Mutating an antibody against a DUF4325 domain

The target was a DUF4325 domain-containing protein from Gammaproteobacteria. Its site consisted largely of loops, one bearing arginines and another rich in acidic residues, beside hydrophobic side chains from a helix and a strand.

Target sequence: MITRLVASLMKTLKIGSEFSKVPRGRYRTDGTASGERFREDFLRKRLSLLSAGEKLQIVIDDDVEGYGSSFLVEGFAGMVKYGYMHANELLSKIEIKIY

Starting antibody Fv: VH: QVQLVESGGGVVQPGRSLRLSCAASGFTSNVYRMHWVRQAPGKGLEWVAVIKLRSGKKYYADSVKGRFTISRDNSKNTLYLQMNSLRAEDTAVYYCARASILSIFVDLYIDIWGQGTMVTVSS VL: DIQMTQSPSTLSASVGDRVTITCRASQSIFDDLAWYQQKPGKAPKLLIYKANTLYSGVPLRFSGSGSGTEFTLTISSLQPDDFATYYCQQNFPPYTFGQGTKVEIK

Predicted complex (target, then binder):
């Protein structure tokens, strides 16, 4: 019997509990909750761990007080802006989950 | 059709309580951040409170903290504002408002407002 | 605590004028700024979000600019429908509004 519990833990990213309750700012120089830090240190790493056909569930209402505009753009659209993947590939690999 | 309709406003004396309702139609409100925003007669807009998506976490302006409670009844698709220990400075039109959450590349912003309900606190 | 200060408080202008309204935040709010239009007896309407992005259905004569602490709403050629009060807001907790700028006919 293959262990299913470990695989399921690698498929969910809870922004509030794993990254910040106040995600805001564009670049690392804006603070520790910036979109750049989220993209480079969390989103990219988690996407690299997906098997073919898997999606990363991104939980957005995990006790997050609010989202800054620059965080969302630099965090998510930054994946396309900096050439890590095409927009349709990104959208096929992530699923936004409220909670 | 997407709509927010506030009700429950009226004239009350200082120190009394009042409960406002906001009926949502055309969308499921528990997947949106929902706000109350008020406007005193002849004055500007003042944010009052927000209730978050499914988690139901609540945040308040300092001017109402401890006196007002935002809540939601998902079975009725309805938002509430319980206002206790009312003061003259709470006199305002109270708007219910929805914040958008539907795009990973678009910011969360207030996109739908109700018509408002008037609360007058006077002796 | 964030303070949002608009200027001017009241602006008199004629149809066809270029109108500029400013909003200053007491500390950096990045680009977490929205602009709303409100006419007497009506609920506000969203005009601009992310400091410079036009909301759907808003006329192209409206534009926004700025980041950090200073922001501008511009109406390139004022129309009769544009006489209203305009509010900026930090679109992040504590969601503070500016005091408003009333645009009146000259």
């Amino acid at each position: 019997m293959i262990t299913r519990l470990v695989a399921s833990l690698m498929k969910t990213l809870k922004i509030g509990s794993e990254f910040s309750k106040v995600p805001r700012g564009r670049y690392r120089t804006d603070g520790t909750a910036s979109g750049e830090r989220f993209r480079e240190d969390f989103l990219r790493k988690r996407l690299s761990l997906l098997s073919a056909g898997e999606k990363l569930q991104i939980v957005i209402d995990d006790d997050v007080e609010g989202y800054g505009s620059s965080f969302l753009v630099e965090g998510f659209a930054g994946m396309v802006k900096y050439g890590y993947m095409h927009a349709n590939e990104l959208l096929s690999k992530i699923e936004i989950k409220i909670y | 059709q997407v709509q927010l309709v506030e009700s429950g406003g009226g004239v009350v004396q200082p120190g009394r309580s009042l409960r406002l309702s906001c009926a949502a139609s055309g969308f499921t409100s528990n997947v949106y951040r929902m706000h109350w925003v008020r406007q005193a007669p002849g004055k500007g807009l003042e944010w009052v409170a927000v209730i978050k998506l499914r988690s139901g976490k609540k945040y308040y302006a300092d001017s109402v903290k401890g006196r007002f409670t935002i809540s939601r009844d998902n079975s009725k698709n309805t938002l509430y504002l319980q206002m206790n220990s009312l003061r003259a400075e709470d006199t305002a039109v109270y708007y219910c408002a929805r914040a958008s959450i539907l795009s990973i590349f678009v910011d969360l912003y207030i996109d739908i407002w109700g018509q408002g309900t008037m609360v007058t606190v006077s002796s | 605590d964030i303070q949002m200060t608009q200027s001017p408080s009241t602006l008199s202008a004629s149809v066809g004028d270029r109108v500029t309204i400013t909003c200053r935040a007491s500390q950096s709010i990045f680009d977490d700024l929205a602009w709303y239009q409100q006419k007497p007896g009506k609920a506000p309407k969203l005009l601009i979000y992310k400091a410079n992005t036009l909301y759907s259905g808003v006329p192209l004569r409206f534009s926004g600019s700025g980041s950090g602490t200073e922001f501008t709403l511009t109406i390139s050629s004022l129309q009769p429908d544009d006489f209203a009060t305009y509010y900026c807001q930090q679109n992040f907790p504590p969601y503070t509004f500016g005091q408003g700028t009333k645009v009146e006919i000259k």

All structures and binding effects here were computed by a structure prediction model, and none was measured. Numbering runs sequentially along each chain. Binder residues are marked HC (heavy chain) or LC (light chain), and unmarked residues belong to the target. Each round mutated the template, meaning the best design so far.

Round 1 combined HC K52Y and LC F92L. HC Lys52 formed a salt bridge with Asp61 and a hydrogen bond to the Val64 backbone, while LC Phe92 lay against Val22, Arg24 and Gly66 through Gly68. The variant's predicted affinity was far lower than the template's. It had no reliable placement on the target, and either mutation could have been responsible.

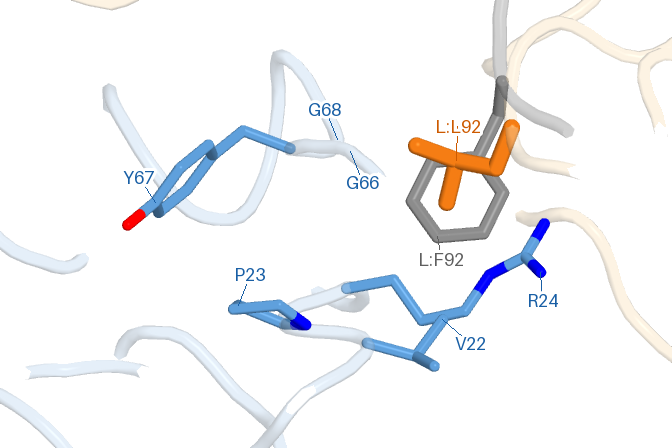
LC F92L near target Val22, Arg24 and Tyr67, with the old side chain gray, the new one orange and target residues blue. Dashes in these pictures mark polar contacts in a single prediction; the text counts only contacts that most of the models share.

Round 2 tried HC I104P/L108P in CDR-H3. HC Ile104 rested on Ile94 and Ile96, whereas HC Leu108 only grazed Tyr67. Against the template, the pair likely lost on binding. No dependable pose emerged. Proline restricts the backbone and lacks an amide hydrogen, so either substitution may have distorted the loop.

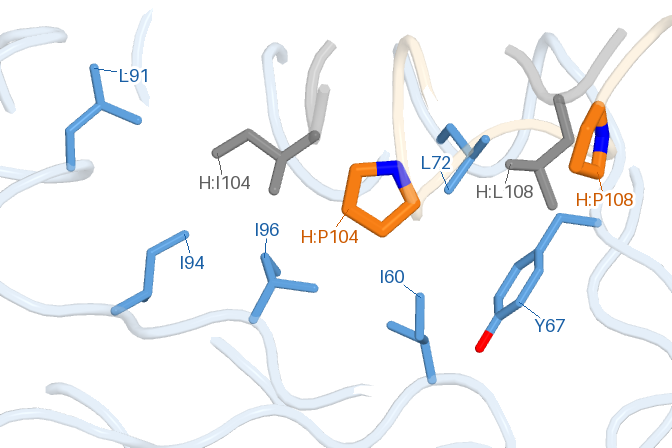
HC I104P/L108P laid onto the earlier pose, near target Tyr67, Ile94 and Ile96.

Round 3 tested HC K52Y alone, replacing the lysine that engaged Asp61 and the Val64 backbone. It was predicted to be highly detrimental to binding, and the binder's position became uncertain. Tyrosine is bulky and uncharged, presumably a poor substitute for a flexible cation beside this acidic loop.

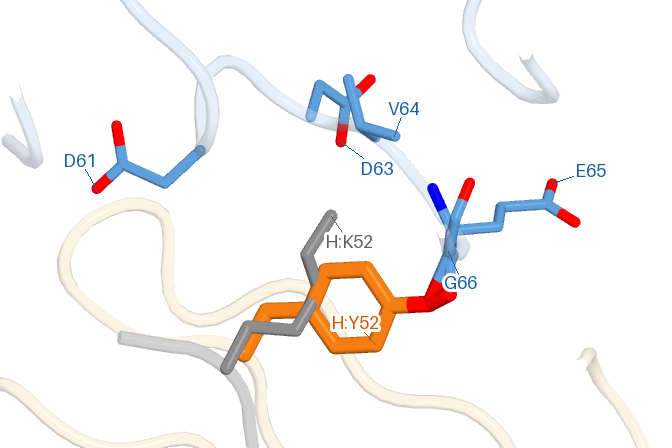
HC K52Y near target Asp61, Asp63 and Val64.

Round 4 introduced LC D32Q. LC Asp32 paired with Arg24, lay against Gly68 and hydrogen-bonded to the side chain and backbone of Ser69. Relative to the template, the mutation greatly weakened the modelled association, leaving no trustworthy pose. Neutral and longer, glutamine probably could neither replace the salt bridge nor fit the same hydrogen bonds.

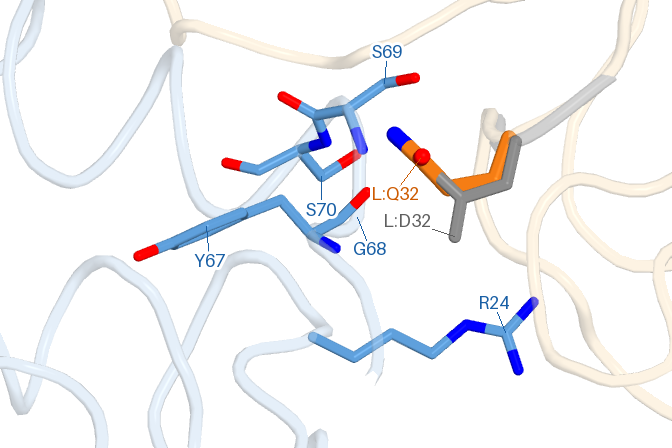
LC D32Q laid onto the earlier pose, near target Arg24, Gly68 and Ser69.

Round 5 made HC K52R/D107N, altering the lysine partner of Asp61 and an aspartate hydrogen-bonded to Ser69. One would expect this variant to bind far more weakly than the template. Both substitutions look conservative, yet the model could not settle on a complex, and their effects could not be separated.

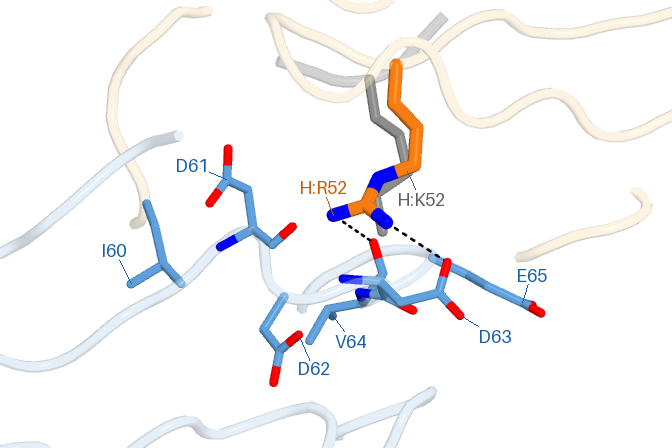
HC K52R near target Asp61, Asp62, Asp63 and Val64.

Round 6 applied LC F92M to the ring lying among Val22, Arg24 and Gly66 through Gly68. Carrying it, the modelled complex appeared far less stable than the template, with no well-defined arrangement. Methionine is hydrophobic but lacks the flat face that probably suited the exposed glycine backbone and nearby arginine.

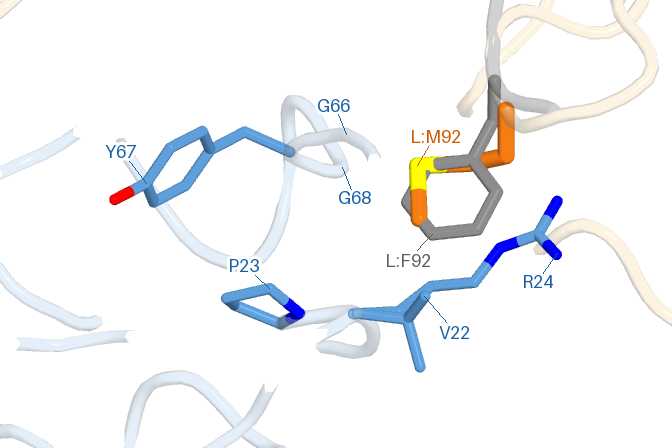
LC F92M near target Val22, Arg24 and Gly66 through Gly68.

Round 7 took LC F92L by itself, removing the same ring from that patch. Predicted affinity fell far below the template's, again without a credible pose. Together with methionine, leucine suggested that hydrophobicity alone was insufficient here. Each mutation from round 1 had now proved damaging separately.

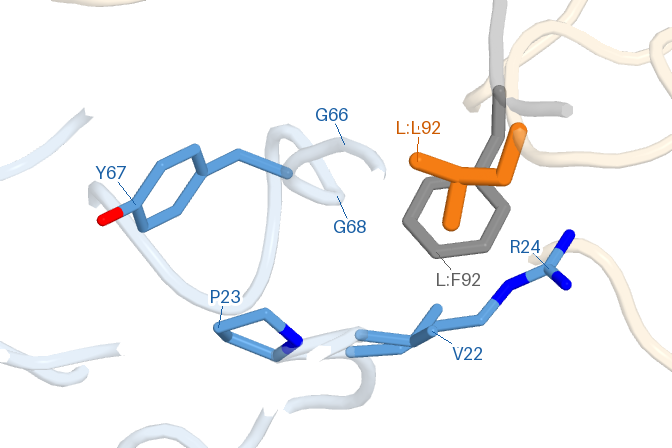
LC F92L near target Val22, Arg24, Tyr67 and Gly68.

Round 8 brought HC D107I, replacing the aspartate that touched and hydrogen-bonded to Ser69. Against the template, it likely won on binding, and it was carried forward. The isoleucine packed against Tyr67 and Leu72. HC Phe105 traded Phe76 for Val73, and LC Asp31 lost a salt bridge to Arg26. Covering nonpolar surface, without having to strip water from a carboxylate, plausibly outweighed the lost polar contacts.

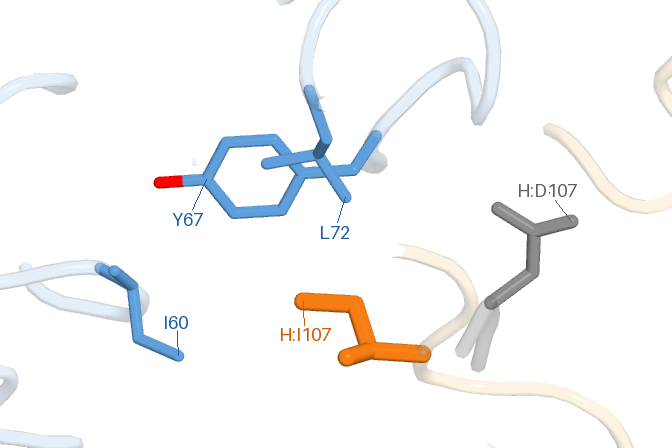
HC D107I near target Ile60, Tyr67 and Leu72, with the old binder laid onto the new pose.

Round 9 paired HC S55D/Y109W. In the current template HC Ser55 had no persistent target contact, and HC Tyr109 merely brushed Ser69. The pair was predicted to be beneficial for binding and joined HC D107I in the template. HC Asp55 also lacked a lasting partner, and HC Trp109 still only skimmed Ser69, so the contacts did not explain the gain.

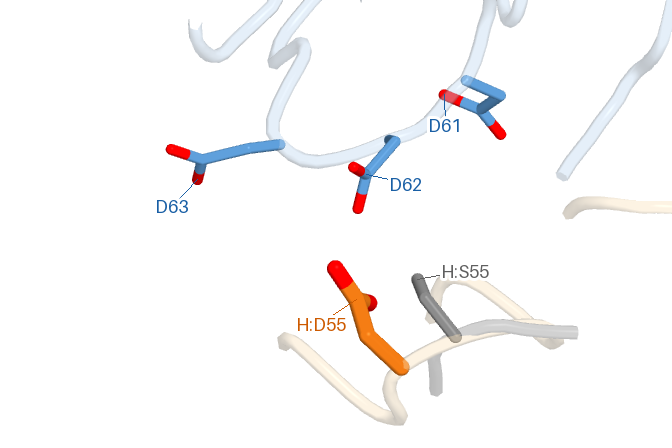
HC S55D near target Asp61, Asp62 and Asp63.

Round 10 tested HC Y59F/L108Y. HC Tyr59 leaned on Glu65, and HC Leu108 lay at the fringe of Gly66 and Tyr67. Relative to the template, the pair sharply weakened the predicted association. HC Phe59 kept the Glu65 contact, and HC Tyr108 hydrogen-bonded to Asp61. Contacts appeared at Ile60 and Asp63, but HC Tyr32 and HC Ile101 left Ile98, and LC Phe30 left Arg24. The larger HC Tyr108 may have shifted the binder, although neither mutation was tested alone.

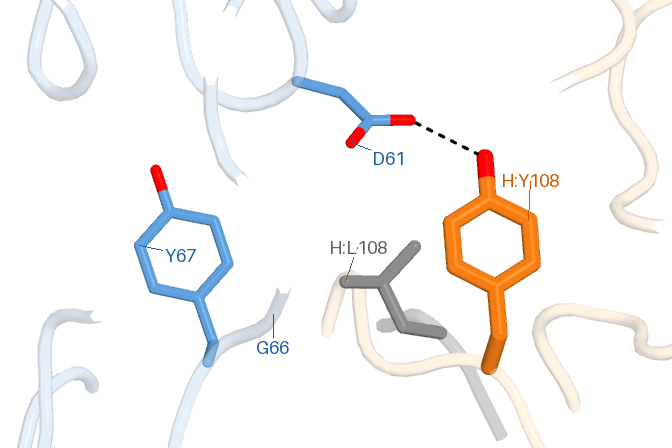
HC L108Y near target Asp61, Gly66 and Tyr67.

Round 11 introduced LC D31E at an aspartate then only loosely touching Arg26, Ser69 and Ser70. One would expect the variant to bind about as tightly as the template, which was retained. The longer glutamate made a salt bridge with Arg26 and a hydrogen bond to Ser70. HC Leu53 reached Tyr99, while LC Pro93 lost Gly66. Competition from water may have left the new polar bonds with little net value.

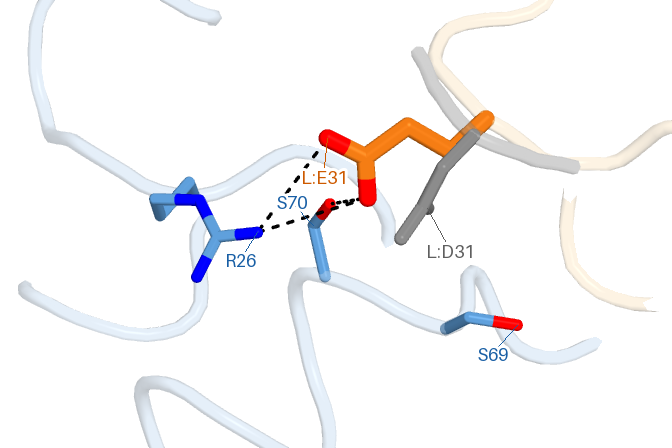
LC D31E near target Arg26, Ser69 and Ser70.

Round 12 combined HC K52R and LC P93L. The lysine engaged Asp61 and the Val64 backbone, and the proline sat against Glu65 and Gly66. With both mutations, the modelled complex appeared less stable than the template. HC Arg52 moved to Asp62 and Asp63, forming a salt bridge with the latter, and LC Leu93 kept only Glu65. Either the displaced charge or the reduced packing could have mattered.

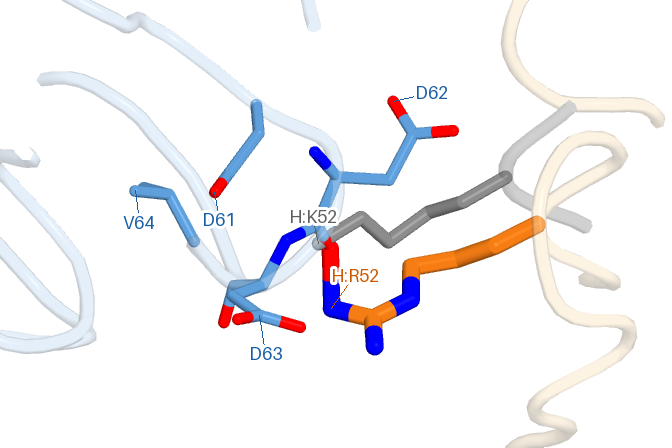
HC K52R near target Asp61, Asp62 and Asp63.

Round 13 made HC Y32H/Y59W. HC Tyr32 touched Asp61 and Ile98, and HC Tyr59 rested on Glu65. The variant had higher predicted affinity and became the template. HC His32 kept only Ile98, HC Trp59 stayed on Glu65, and HC Lys52 switched its backbone hydrogen bond from Val64 to Asp62. A broader ring over Glu65 or a smaller one beside Ile98 may have improved the fit, but neither could be credited individually.

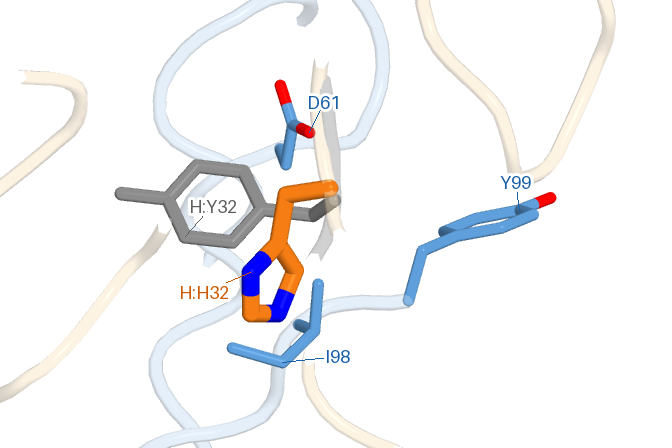
HC Y32H near target Asp61, Ile98 and Tyr99.

Round 14 joined HC W109T with LC D31Q. The tryptophan hardly reached Ser69, while the aspartate now hydrogen-bonded to the side chain and backbone of Ser70. Against the template, the pair likely lost on binding. HC Thr109 had no regular contact, and LC Gln31 only grazed Arg26, Ser69 and Ser70. LC Asp32 gained a bond to Ser69, but HC Lys52 lost its bond to Asp62, and HC Ile104 and HC Phe105 left Phe76. Losing either the acid or the ring's support for CDR-H3 might explain the decline.

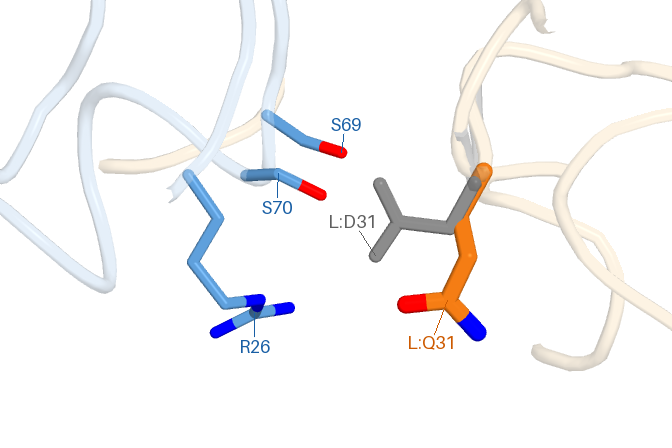
LC D31Q near target Arg26, Ser69 and Ser70.

Round 15 applied LC P93S to the proline against Glu65 and Gly66. It was predicted to be strongly detrimental to binding, and no convincing pose remained. Serine offers neither proline's rigidity nor the nonpolar surface that leucine had kept, so it may have loosened both the packing and the loop carrying LC Phe92.

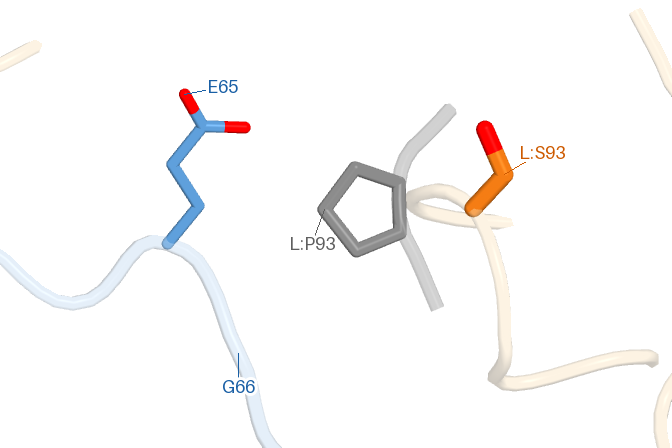
LC P93S near target Glu65 and Gly66.

Round 16 tried LC F30E, replacing a ring that covered Arg24, Gly25 and the target's Asp30. Relative to the template, it weakened the computed association. The glutamate kept Gly25 and hydrogen-bonded to Ser70 and the Arg26 backbone, but sat close to Asp30. LC Asp31 and LC Asp32 gained bonds to Ser69, while LC Gln90 lost Arg24 and HC Phe105 lost Leu72 and Phe76. Charge repulsion and lost packing probably outweighed the added hydrogen bonds.

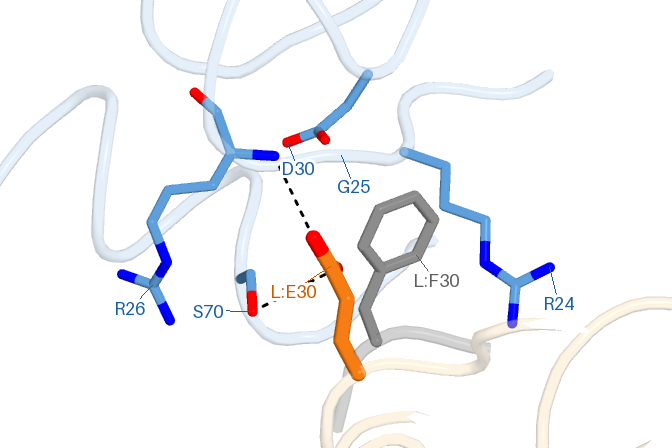
LC F30E near target Arg24, Gly25, Arg26 and Asp30.

Round 17 introduced HC R33F. The arginine formed a salt bridge with Asp61 and hydrogen bonds to the backbone of Val64 and Glu65. One would expect the variant to bind much more weakly than the template. HC Phe33 simply lay against Glu65, and LC Pro93 lost Gly66. Lacking charge and hydrogen-bond donors, the ring presumably left the loop's oxygens unsatisfied.

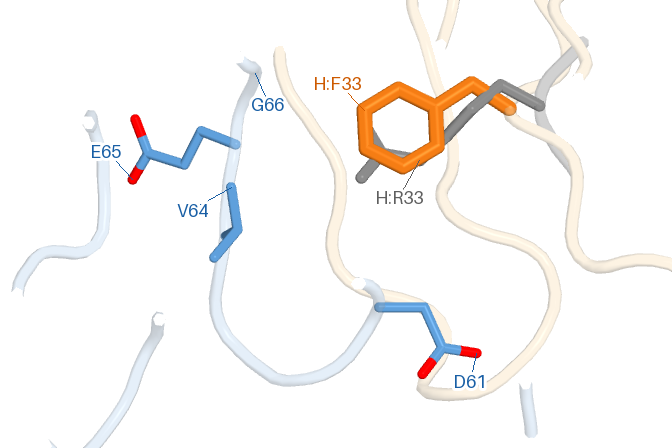
HC R33F near target Asp61, Val64 and Glu65.

The best design was therefore the round 13 template, carrying HC Y32H/S55D/Y59W/D107I/Y109W with an unchanged light chain. It was predicted to bind far better than the starting antibody, although its modelled interface was only moderately confident.

Final sequence: VH: QVQLVESGGGVVQPGRSLRLSCAASGFTSNVHRMHWVRQAPGKGLEWVAVIKLRDGKKWYADSVKGRFTISRDNSKNTLYLQMNSLRAEDTAVYYCARASILSIFVILWIDIWGQGTMVTVSS VL: DIQMTQSPSTLSASVGDRVTITCRASQSIFDDLAWYQQKPGKAPKLLIYKANTLYSGVPLRFSGSGSGTEFTLTISSLQPDDFATYYCQQNFPPYTFGQGTKVEIK

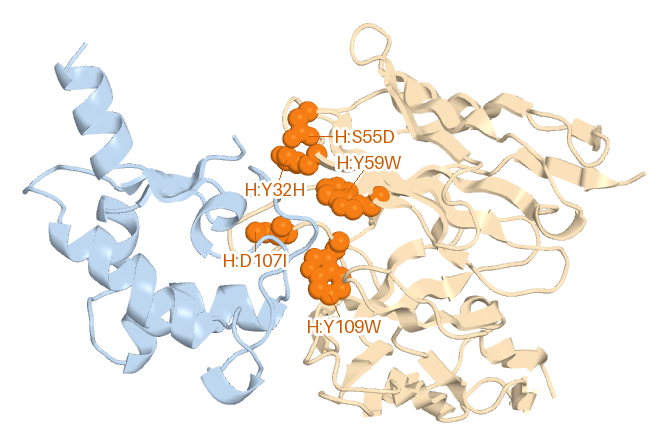
The whole final complex, with the target pale blue, the binder pale orange and side chains differing from the start as orange spheres.

The predictions favored matching each part of the site with its own chemistry. The acidic loop around Asp61 suited positive hydrogen-bond donors, HC Arg33 and HC Lys52, with HC Trp59 and LC Pro93 packed against Glu65. The Arg24 region suited a short acid at LC 32 and aromatic rings at LC 30 and LC 92, while LC 31 accepted either acid. The hydrophobic surface including Tyr67, Leu72, Phe76 and Ile96 suited nonpolar side chains at HC 104, HC 105 and HC 107, where isoleucine gave the only gain traced to a single mutation.

The predictions disfavored swapping those cations for rings, neutralizing LC Asp32, replacing LC Phe92 with a nonaromatic residue, putting serine at LC 93, placing an acid beside the target's Asp30, and introducing paired prolines into CDR-H3. Extra polar bonds alone were a poor guide to predicted binding, especially when they came at the expense of existing packing.